# Designing a minibinder against NADH-quinone oxidoreductase subunit C

The target is NADH-quinone oxidoreductase subunit C from Clostridia: MEREYKNSDVKLKESLESAFGEKVKVENTRPHRLFVTVSRDDALEVVKFLNEKHGLTYVSTITGLDAEDHYEVIYHFLIENTSLSVRAVIPKEDKPWVDSIVHIIPGADLYEREIKDLLGIYPKGHPNPSRQTLPDDWPEDEYPLRKDWPAKERGIR

The starting design is an 84-residue minibinder: MSKLRRRRLWLERRIVETLYELEYLSVFIALYKDDPDNAELVKQYKELYKEDKELFKLFRERVKELKEEEKEEEENGGGDDDDN

This is the structural model for those sequences.
């Protein structure tokens, strides 16, 4: 069992490290589980590489969080038998953004719109970044997953 | 779609995403627990992990309540004017 699967995740880790060098930090935390850290500016190229070289076509979900001194968008991918989290680190700025991956992985569409609704992280290049999760009359610039939102303690999300 | 059903479906999606976040946080914490460069972030993520576990429990309880309320609404004529 272990021998049957170990080369696919090890080869994927080695491939990412070879292609991106210091731009990625790749950890193989257990068999079939990879954890990749990358800056927002390099995330699209990593996704494109995974699609082109490793057959990435599926995203399980996209999550986001407010980490006080930065935002994160985490892509939860599955490639063959390997679960791969790509952690895109986003600086806190007035108009935070991440490049949309929807043209590579169409299944990302609704998740990227949800991240925009809940955290205000704009998916650059998304063909239709319209409101998805929050009611149409939700106040603009109020993002319920941000730490500075007044009703955070009520668990409204 | 009824307001109760819409709320329940939203919470069910939040449950799934909370489970992904809990797994992510557990991996991060385990990976960096002894790394001094990430000590403050690990501390922050441990607190978020505790909060997300409580949210997961609350969301599941609320989904169960909404399913019962939806069943009662259907048995009482199924009106979708719950927001009158």
């Amino acid at each position: 069992m272990e021998r049957e699967y170990k080369n696919s995740d090890v080869k994927l880790k080695e491939s990412l490290e070879s292609a991106f060098g210091e731009k990625v930090k790749v950890e193989n935390t257990r068999p079939h589980r990879l954890f990749v850290t990358v800056s927002r500016d390099d995330a699209l190229e990593v996704v494109k590489f995974l699609n082109e070289k490793h057959g990435l076509t599926y995203v399980s979900t996209i999550t986001g969080l407010d980490a006080e001194d930065h935002y994160e968008v985490i892509y939860h991918f599955l490639i063959e038998n390997t679960s791969l989290s790509v952690r895109a680190v986003i600086p806190k700025e007035d108009k935070p953004w991440v490049d949309s991956i929807v043209h590579i992985i169409p299944g990302a569409d609704l998740y990227e719109r949800e991240i925009k609704d809940l955290l205000g992280i704009y998916p650059k290049g998304h063909p239709n970044p319209s409101r998805q999760t929050l009611p149409d009359d939700w106040p603009e610039d109020e993002y319920p997953l941000r730490k500075d939102w007044p009703a955070k303690e009520r668990g409204i999300r | 779609m009824s307001k109760l059903r819409r709320r329940r479906l939203w919470l069910e999606r939040r449950i799934v995403e909370t489970l992904y976040e809990l797994e992510y946080l557990s991996v991060f914490i385990a990976l960096y627990k002894d790394d001094p460069d990430n000590a403050e972030l690990v501390k922050q993520y441990k607190e978020l992990y505790k909060e997300d576990k409580e949210l997961f429990k609350l969301f599941r309880e609320r989904v169960k309540e909404l399913k019962e309320e939806e069943k009662e609404e259907e048995e009482n004529g199924g009106g979708d004017d719950d927001d009158n």

Every structure and binding effect described here is a computed prediction, not a measurement.

## The first helix and the tail

What does Tyr20Ser do to the binder's first helix, where the tyrosine rests against the target's Ser60, Thr61 and His76? Predicted affinity decreases sharply, and no reliable bound arrangement emerges. Serine is probably too small to cover the surface under the ring.

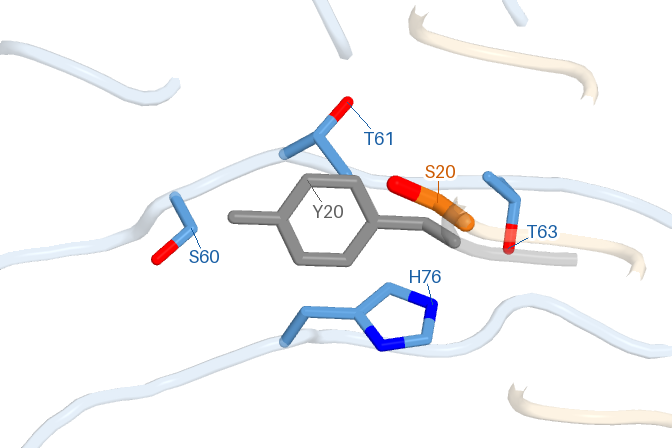
Tyr20Ser, with the old side chain gray, the new one orange, and target residues Ser60, Thr61, Thr63 and His76 blue. These views use one predicted model apiece and draw its polar contacts as dashes; the discussion ignores those that don't recur across predictions.

What about Glu21Ile next door, replacing a glutamate that only grazes the target's Gly64? Predicted affinity is essentially unchanged, so the starting sequence remains the working design. Isoleucine meets target Thr63 and binder Arg13 reaches target Tyr111, apparently for no net benefit.

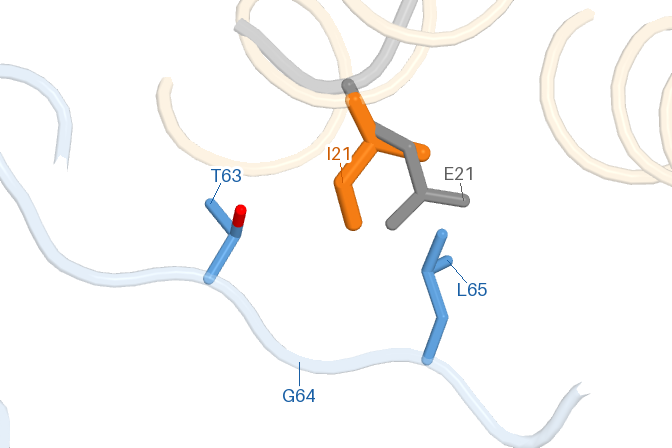
Glu21Ile beside target Thr63, Gly64 and Leu65.

Does Asp82Glu matter, at a tail position with no lasting target contact? The design is predicted to bind about as tightly, and Asp82 stays. Glutamate also finds no partner, which likely explains this, although binder Arg14 loses its salt bridge to target Glu114.

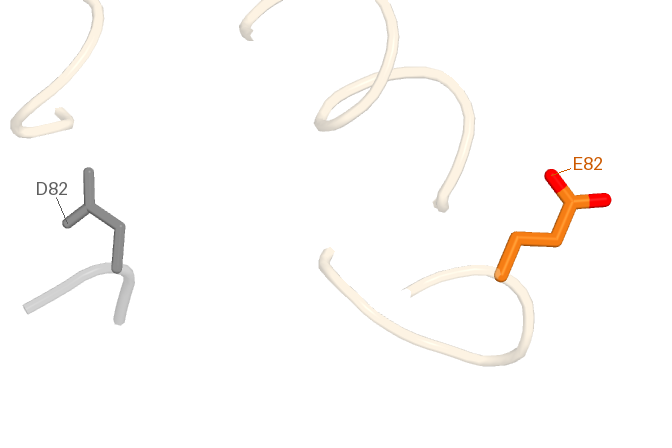
Asp82Glu, with the old binder overlaid on the new pose and no target residue near enough to draw.

How does Leu31Ile fare, where the first helix lies against Glu27 and Thr29 on a target strand? It is predicted to bind more tightly and becomes the working design. Isoleucine keeps those neighbors and adds target Phe35, while binder Val27 loses target Thr29. Branching nearer the backbone may fit the aromatic ring better.

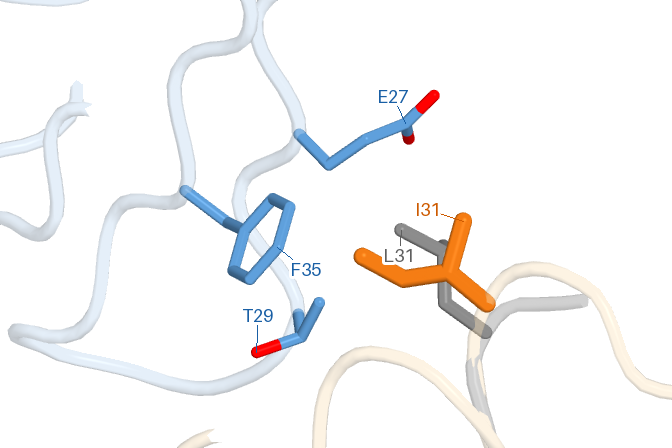
Leu31Ile with target Glu27, Thr29 and Phe35.

What happens with Glu17Arg, where the glutamate touches and hydrogen-bonds to target Thr61 but sits near the similarly charged target Glu114? Predicted affinity holds roughly steady, and the substitution is dropped. Arginine lies against Glu114 and forms a salt bridge, a gain perhaps offset by the lost hydrogen bond and the cost of partly burying a charge.

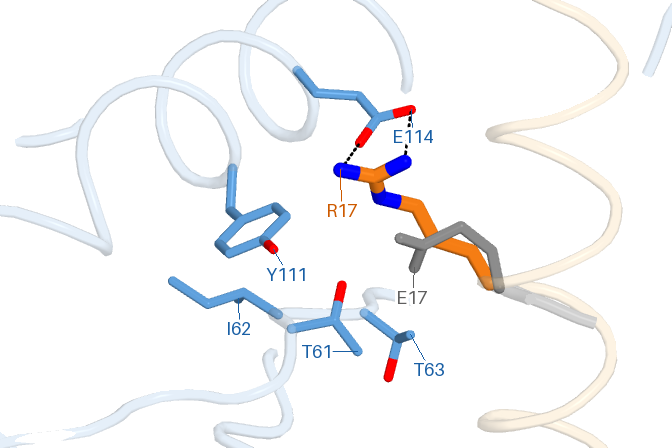
Glu17Arg among target Thr61, Tyr111 and Glu114.

## The second helix

Does shape matter in Leu41Ile, where the binder's leucine leans on His70 in a target loop? Predicted affinity decreases steeply, leaving no dependable model of the complex. The modest original contact does not explain so large a loss, though branching near the backbone may fit poorly here.

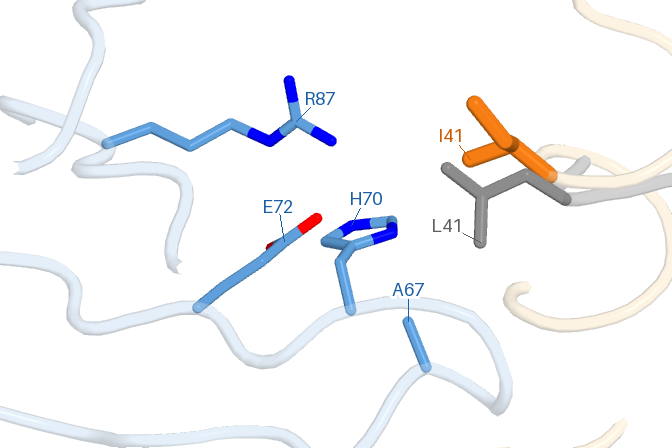
Leu41Ile overlaid on the earlier pose, with target Ala67, His70, Glu72 and Arg87.

What comes of Leu48Phe, enlarging a side chain that just brushes target Leu65? This design is predicted to bind more weakly. The binder adopts a different pose, with phenylalanine against target Arg30 and Pro31, suggesting that the original arrangement does not readily accommodate the ring.

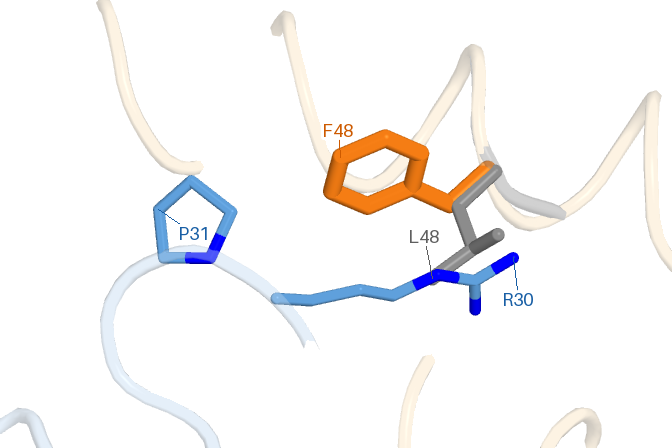
Leu48Phe by target Arg30 and Pro31, with the old binder overlaid on the new pose.

## Across both helices

How does Glu17Leu compare, removing the glutamate that bonds to target Thr61 near target Glu114? Predicted affinity increases, and Leu17 joins Ile31 in the working design. Leucine rests against Glu114, and binder Arg13 takes over hydrogen bonding to Thr61, though binder Arg14 loses its bridge to Glu114. Since arginine brings no gain, nonpolar packing probably matters beyond simply relieving repulsion.

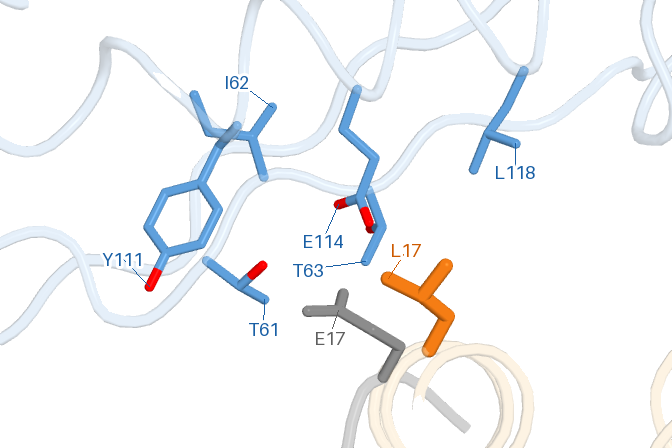
Glu17Leu among target Thr61, Glu114 and Leu118.

What about Arg6Lys + Leu41Val, where the arginine skims target Pro135 and Asp136 and the leucine contacts target His70? The pair is predicted to bind far more weakly. Lysine has no steady partner, and valine scarcely reaches target His70 and Arg87. Among other rearrangements, binder Glu23 loses its salt bridge to target Arg30. Neither substitution is isolated, but valine branches like isoleucine, making position 41 a plausible cause.

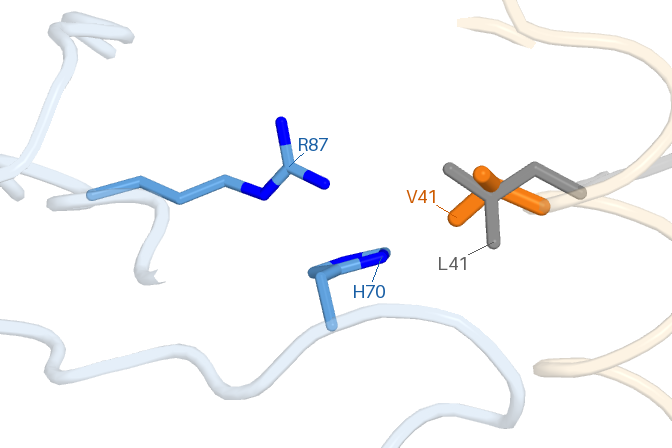
Leu41Val with target His70 and Arg87.

How does Glu21Ile behave in the current working design, where the glutamate lies against target Leu65? This time predicted affinity decreases. Isoleucine keeps Leu65 and adds target Thr63, so the contacts do not explain the loss. The effect seems to depend on the surrounding binder sequence.

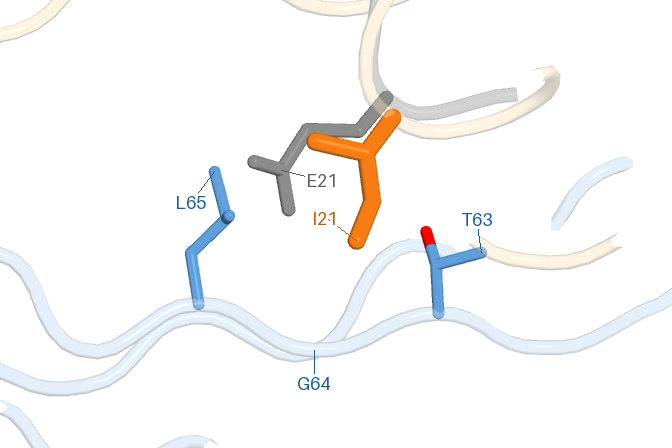
Glu21Ile near target Thr63, Gly64 and Leu65.

What follows from Tyr32Phe, which removes the hydroxyl from a ring lightly touching target Lys25, Glu27 and Thr37? The design is predicted to bind more weakly. Phenylalanine settles against Lys25, and binder Gln44 gains a hydrogen bond to the backbone of target Glu68. These gains leave the result unexplained, although such polar surroundings may favor tyrosine.

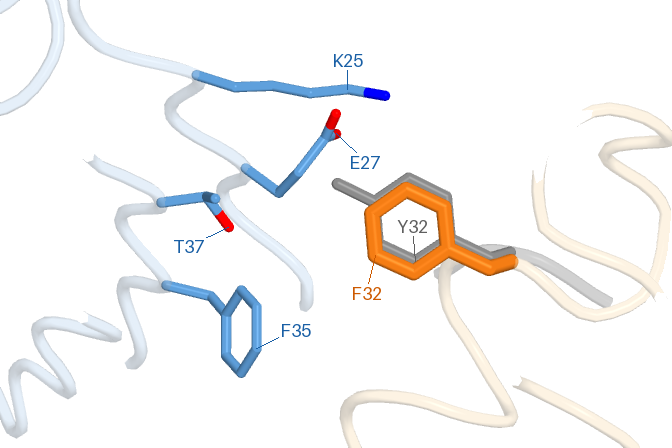
Tyr32Phe with target Lys25, Glu27, Phe35 and Thr37.

And Tyr24Glu + Leu48Val? The tyrosine nestles among target Phe35, Leu65, Ile74 and Arg87, hydrogen-bonding to target Glu72 and Arg87, while the leucine touches Leu65. Predicted affinity decreases greatly, and the binder cannot be placed with confidence. Putting a charge into the tyrosine's largely hydrophobic site is a likely reason, though valine may contribute.

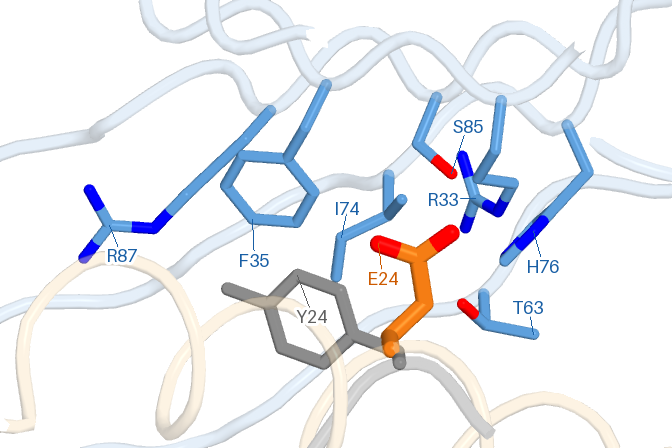
Tyr24Glu overlaid on the earlier pose, with target Phe35, Ile74 and Arg87.

## The middle of the first helix

What does Leu17Trp + Tyr20Phe do, where the leucine meets target Glu114 and the tyrosine covers target Ser60, Thr61 and His76? Predicted affinity increases greatly, and both substitutions enter the working design. Tryptophan spans the target's strand residues Thr63 and Gly64, helix residues Glu114, Ile115 and Leu118, and loop residue Leu145. Phenylalanine keeps the tyrosine's neighbors. Binder Arg14 regains its bridge to Glu114, while binder Trp10 loses Leu118. The broad indole ring plausibly drives the gain, but neither substitution is tested alone.

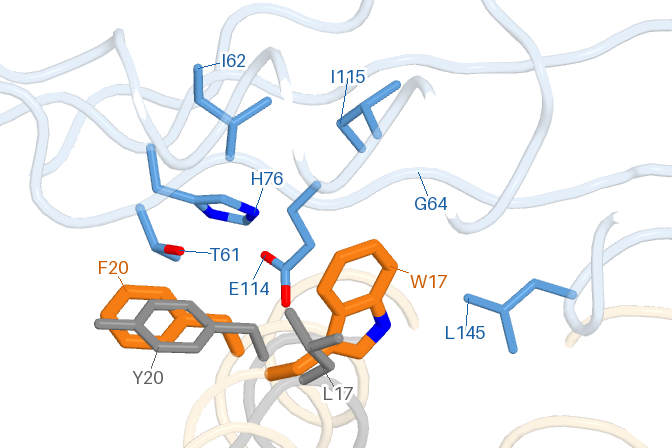
Leu17Trp + Tyr20Phe among target Thr61, Gly64, His76, Glu114, Ile115 and Leu145.

How does Glu23Leu fare, replacing a glutamate that forms salt bridges with target Arg30 and Arg33? It is predicted to bind much more weakly, with no convincing docked structure. Leucine cannot balance the arginines' positive charge, so this patch probably needs an acidic partner.

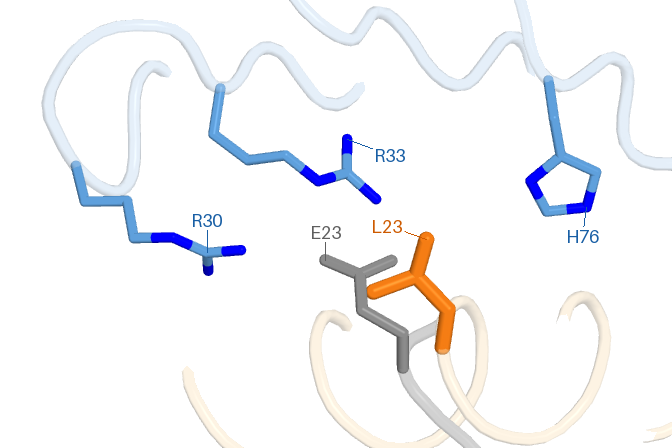
Glu23Leu overlaid on the earlier pose, with target Arg30, Arg33 and His76.

What if Trp17Asn + Leu41Asp replaces both the ring bridging the target's strand and helix and the leucine on target His70? There is a large decrease in predicted affinity, and the pose shifts. Asparagine hydrogen-bonds to target Thr61 and Glu114. Aspartate pairs with target Arg87 but approaches the target's acidic Asp69 and Glu72. Lost packing and new repulsion could each be responsible.

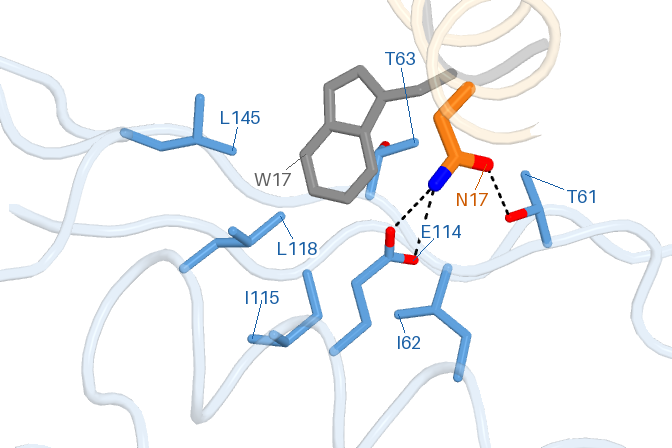
Trp17Asn among target Thr61, Glu114, Ile115 and Leu145.

What about Trp17Phe + Phe20Arg, changing that same tryptophan and the ring over target Ser60, Thr61 and His76? The design is predicted to bind far more weakly. In a shifted pose, binder Phe17 retains target Glu114, Leu118 and Leu145 but leaves the strand. Binder Arg20 pairs with Glu114, and binder Arg13 loses its hydrogen bond to Thr61. Reduced aromatic coverage at either position may be the cause.

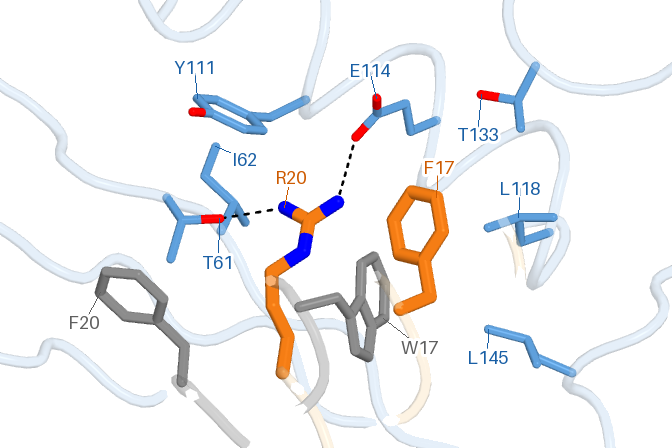
Trp17Phe + Phe20Arg with target Thr61, Glu114, Leu118 and Leu145.

Does Tyr24Phe make a difference, removing the hydroxyl that bonds to target Glu72 and Arg87? Predicted affinity decreases. The ring still sits among target Phe35, Leu65, Ile74 and Arg87, so the missing hydrogen bonds are the likeliest explanation.

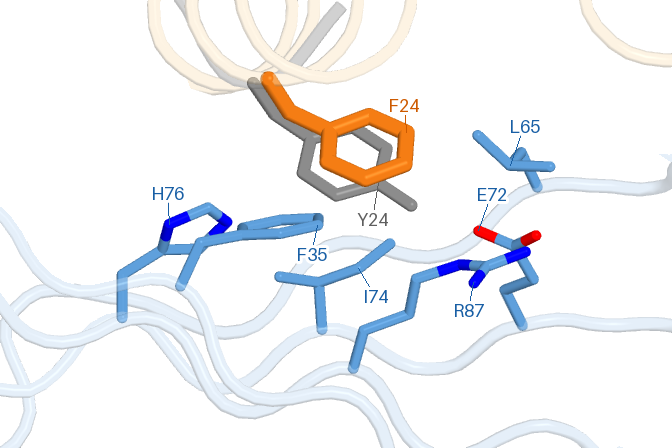
Tyr24Phe among target Phe35, Leu65, Glu72, Ile74 and Arg87.

What does the charge reversal Arg13Glu do, where arginine hydrogen-bonds to target Thr61, leans on target Tyr111 and forms a salt bridge with target Glu114? The result is predicted to bind much more weakly. Glutamate loses those interactions and puts a negative charge beside Glu114, presumably turning attraction into repulsion.

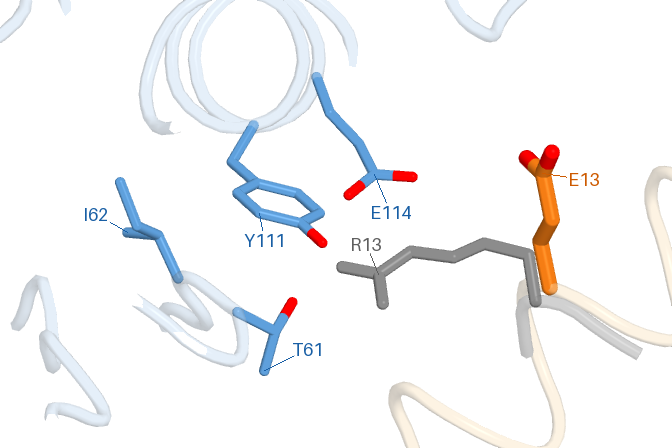
Arg13Glu beside target Thr61, Ile62, Tyr111 and Glu114.

## The whole interface

The best design carries Glu17Trp + Tyr20Phe + Leu31Ile and is predicted to bind far more tightly than the start, with a confidently modelled interface.

Its sequence is: MSKLRRRRLWLERRIVWTLFELEYLSVFIAIYKDDPDNAELVKQYKELYKEDKELFKLFRERVKELKEEEKEEEENGGGDDDDN

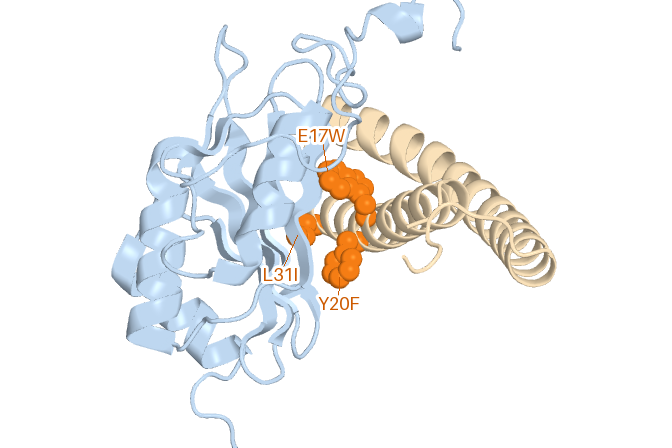
The final complex, with the target pale blue, the binder pale orange, and side chains that differ from the start as orange spheres.

The predictions favor a binder whose first helix presents a row of aromatic rings. Trp17 spans the target's strand and helix, Phe20 covers target Thr61 and His76, and Tyr24 combines hydrophobic packing with hydrogen bonds to target Glu72 and Arg87. Complementary charges accompany them, with binder Arg13 facing target Glu114 and binder Glu23 facing target Arg30 and Arg33. Shape matters too: isoleucine is favored at binder position 31, but leucine at 41 and 48.

On the binder, the predictions argue against a small polar residue at 20, an acid at 13, a nonpolar residue at 23, branching near the backbone at 41, a bulky ring at 48, and removing the hydroxyl at 24 or 32. Extra contact alone, as with isoleucine at 21, does not ensure higher predicted affinity.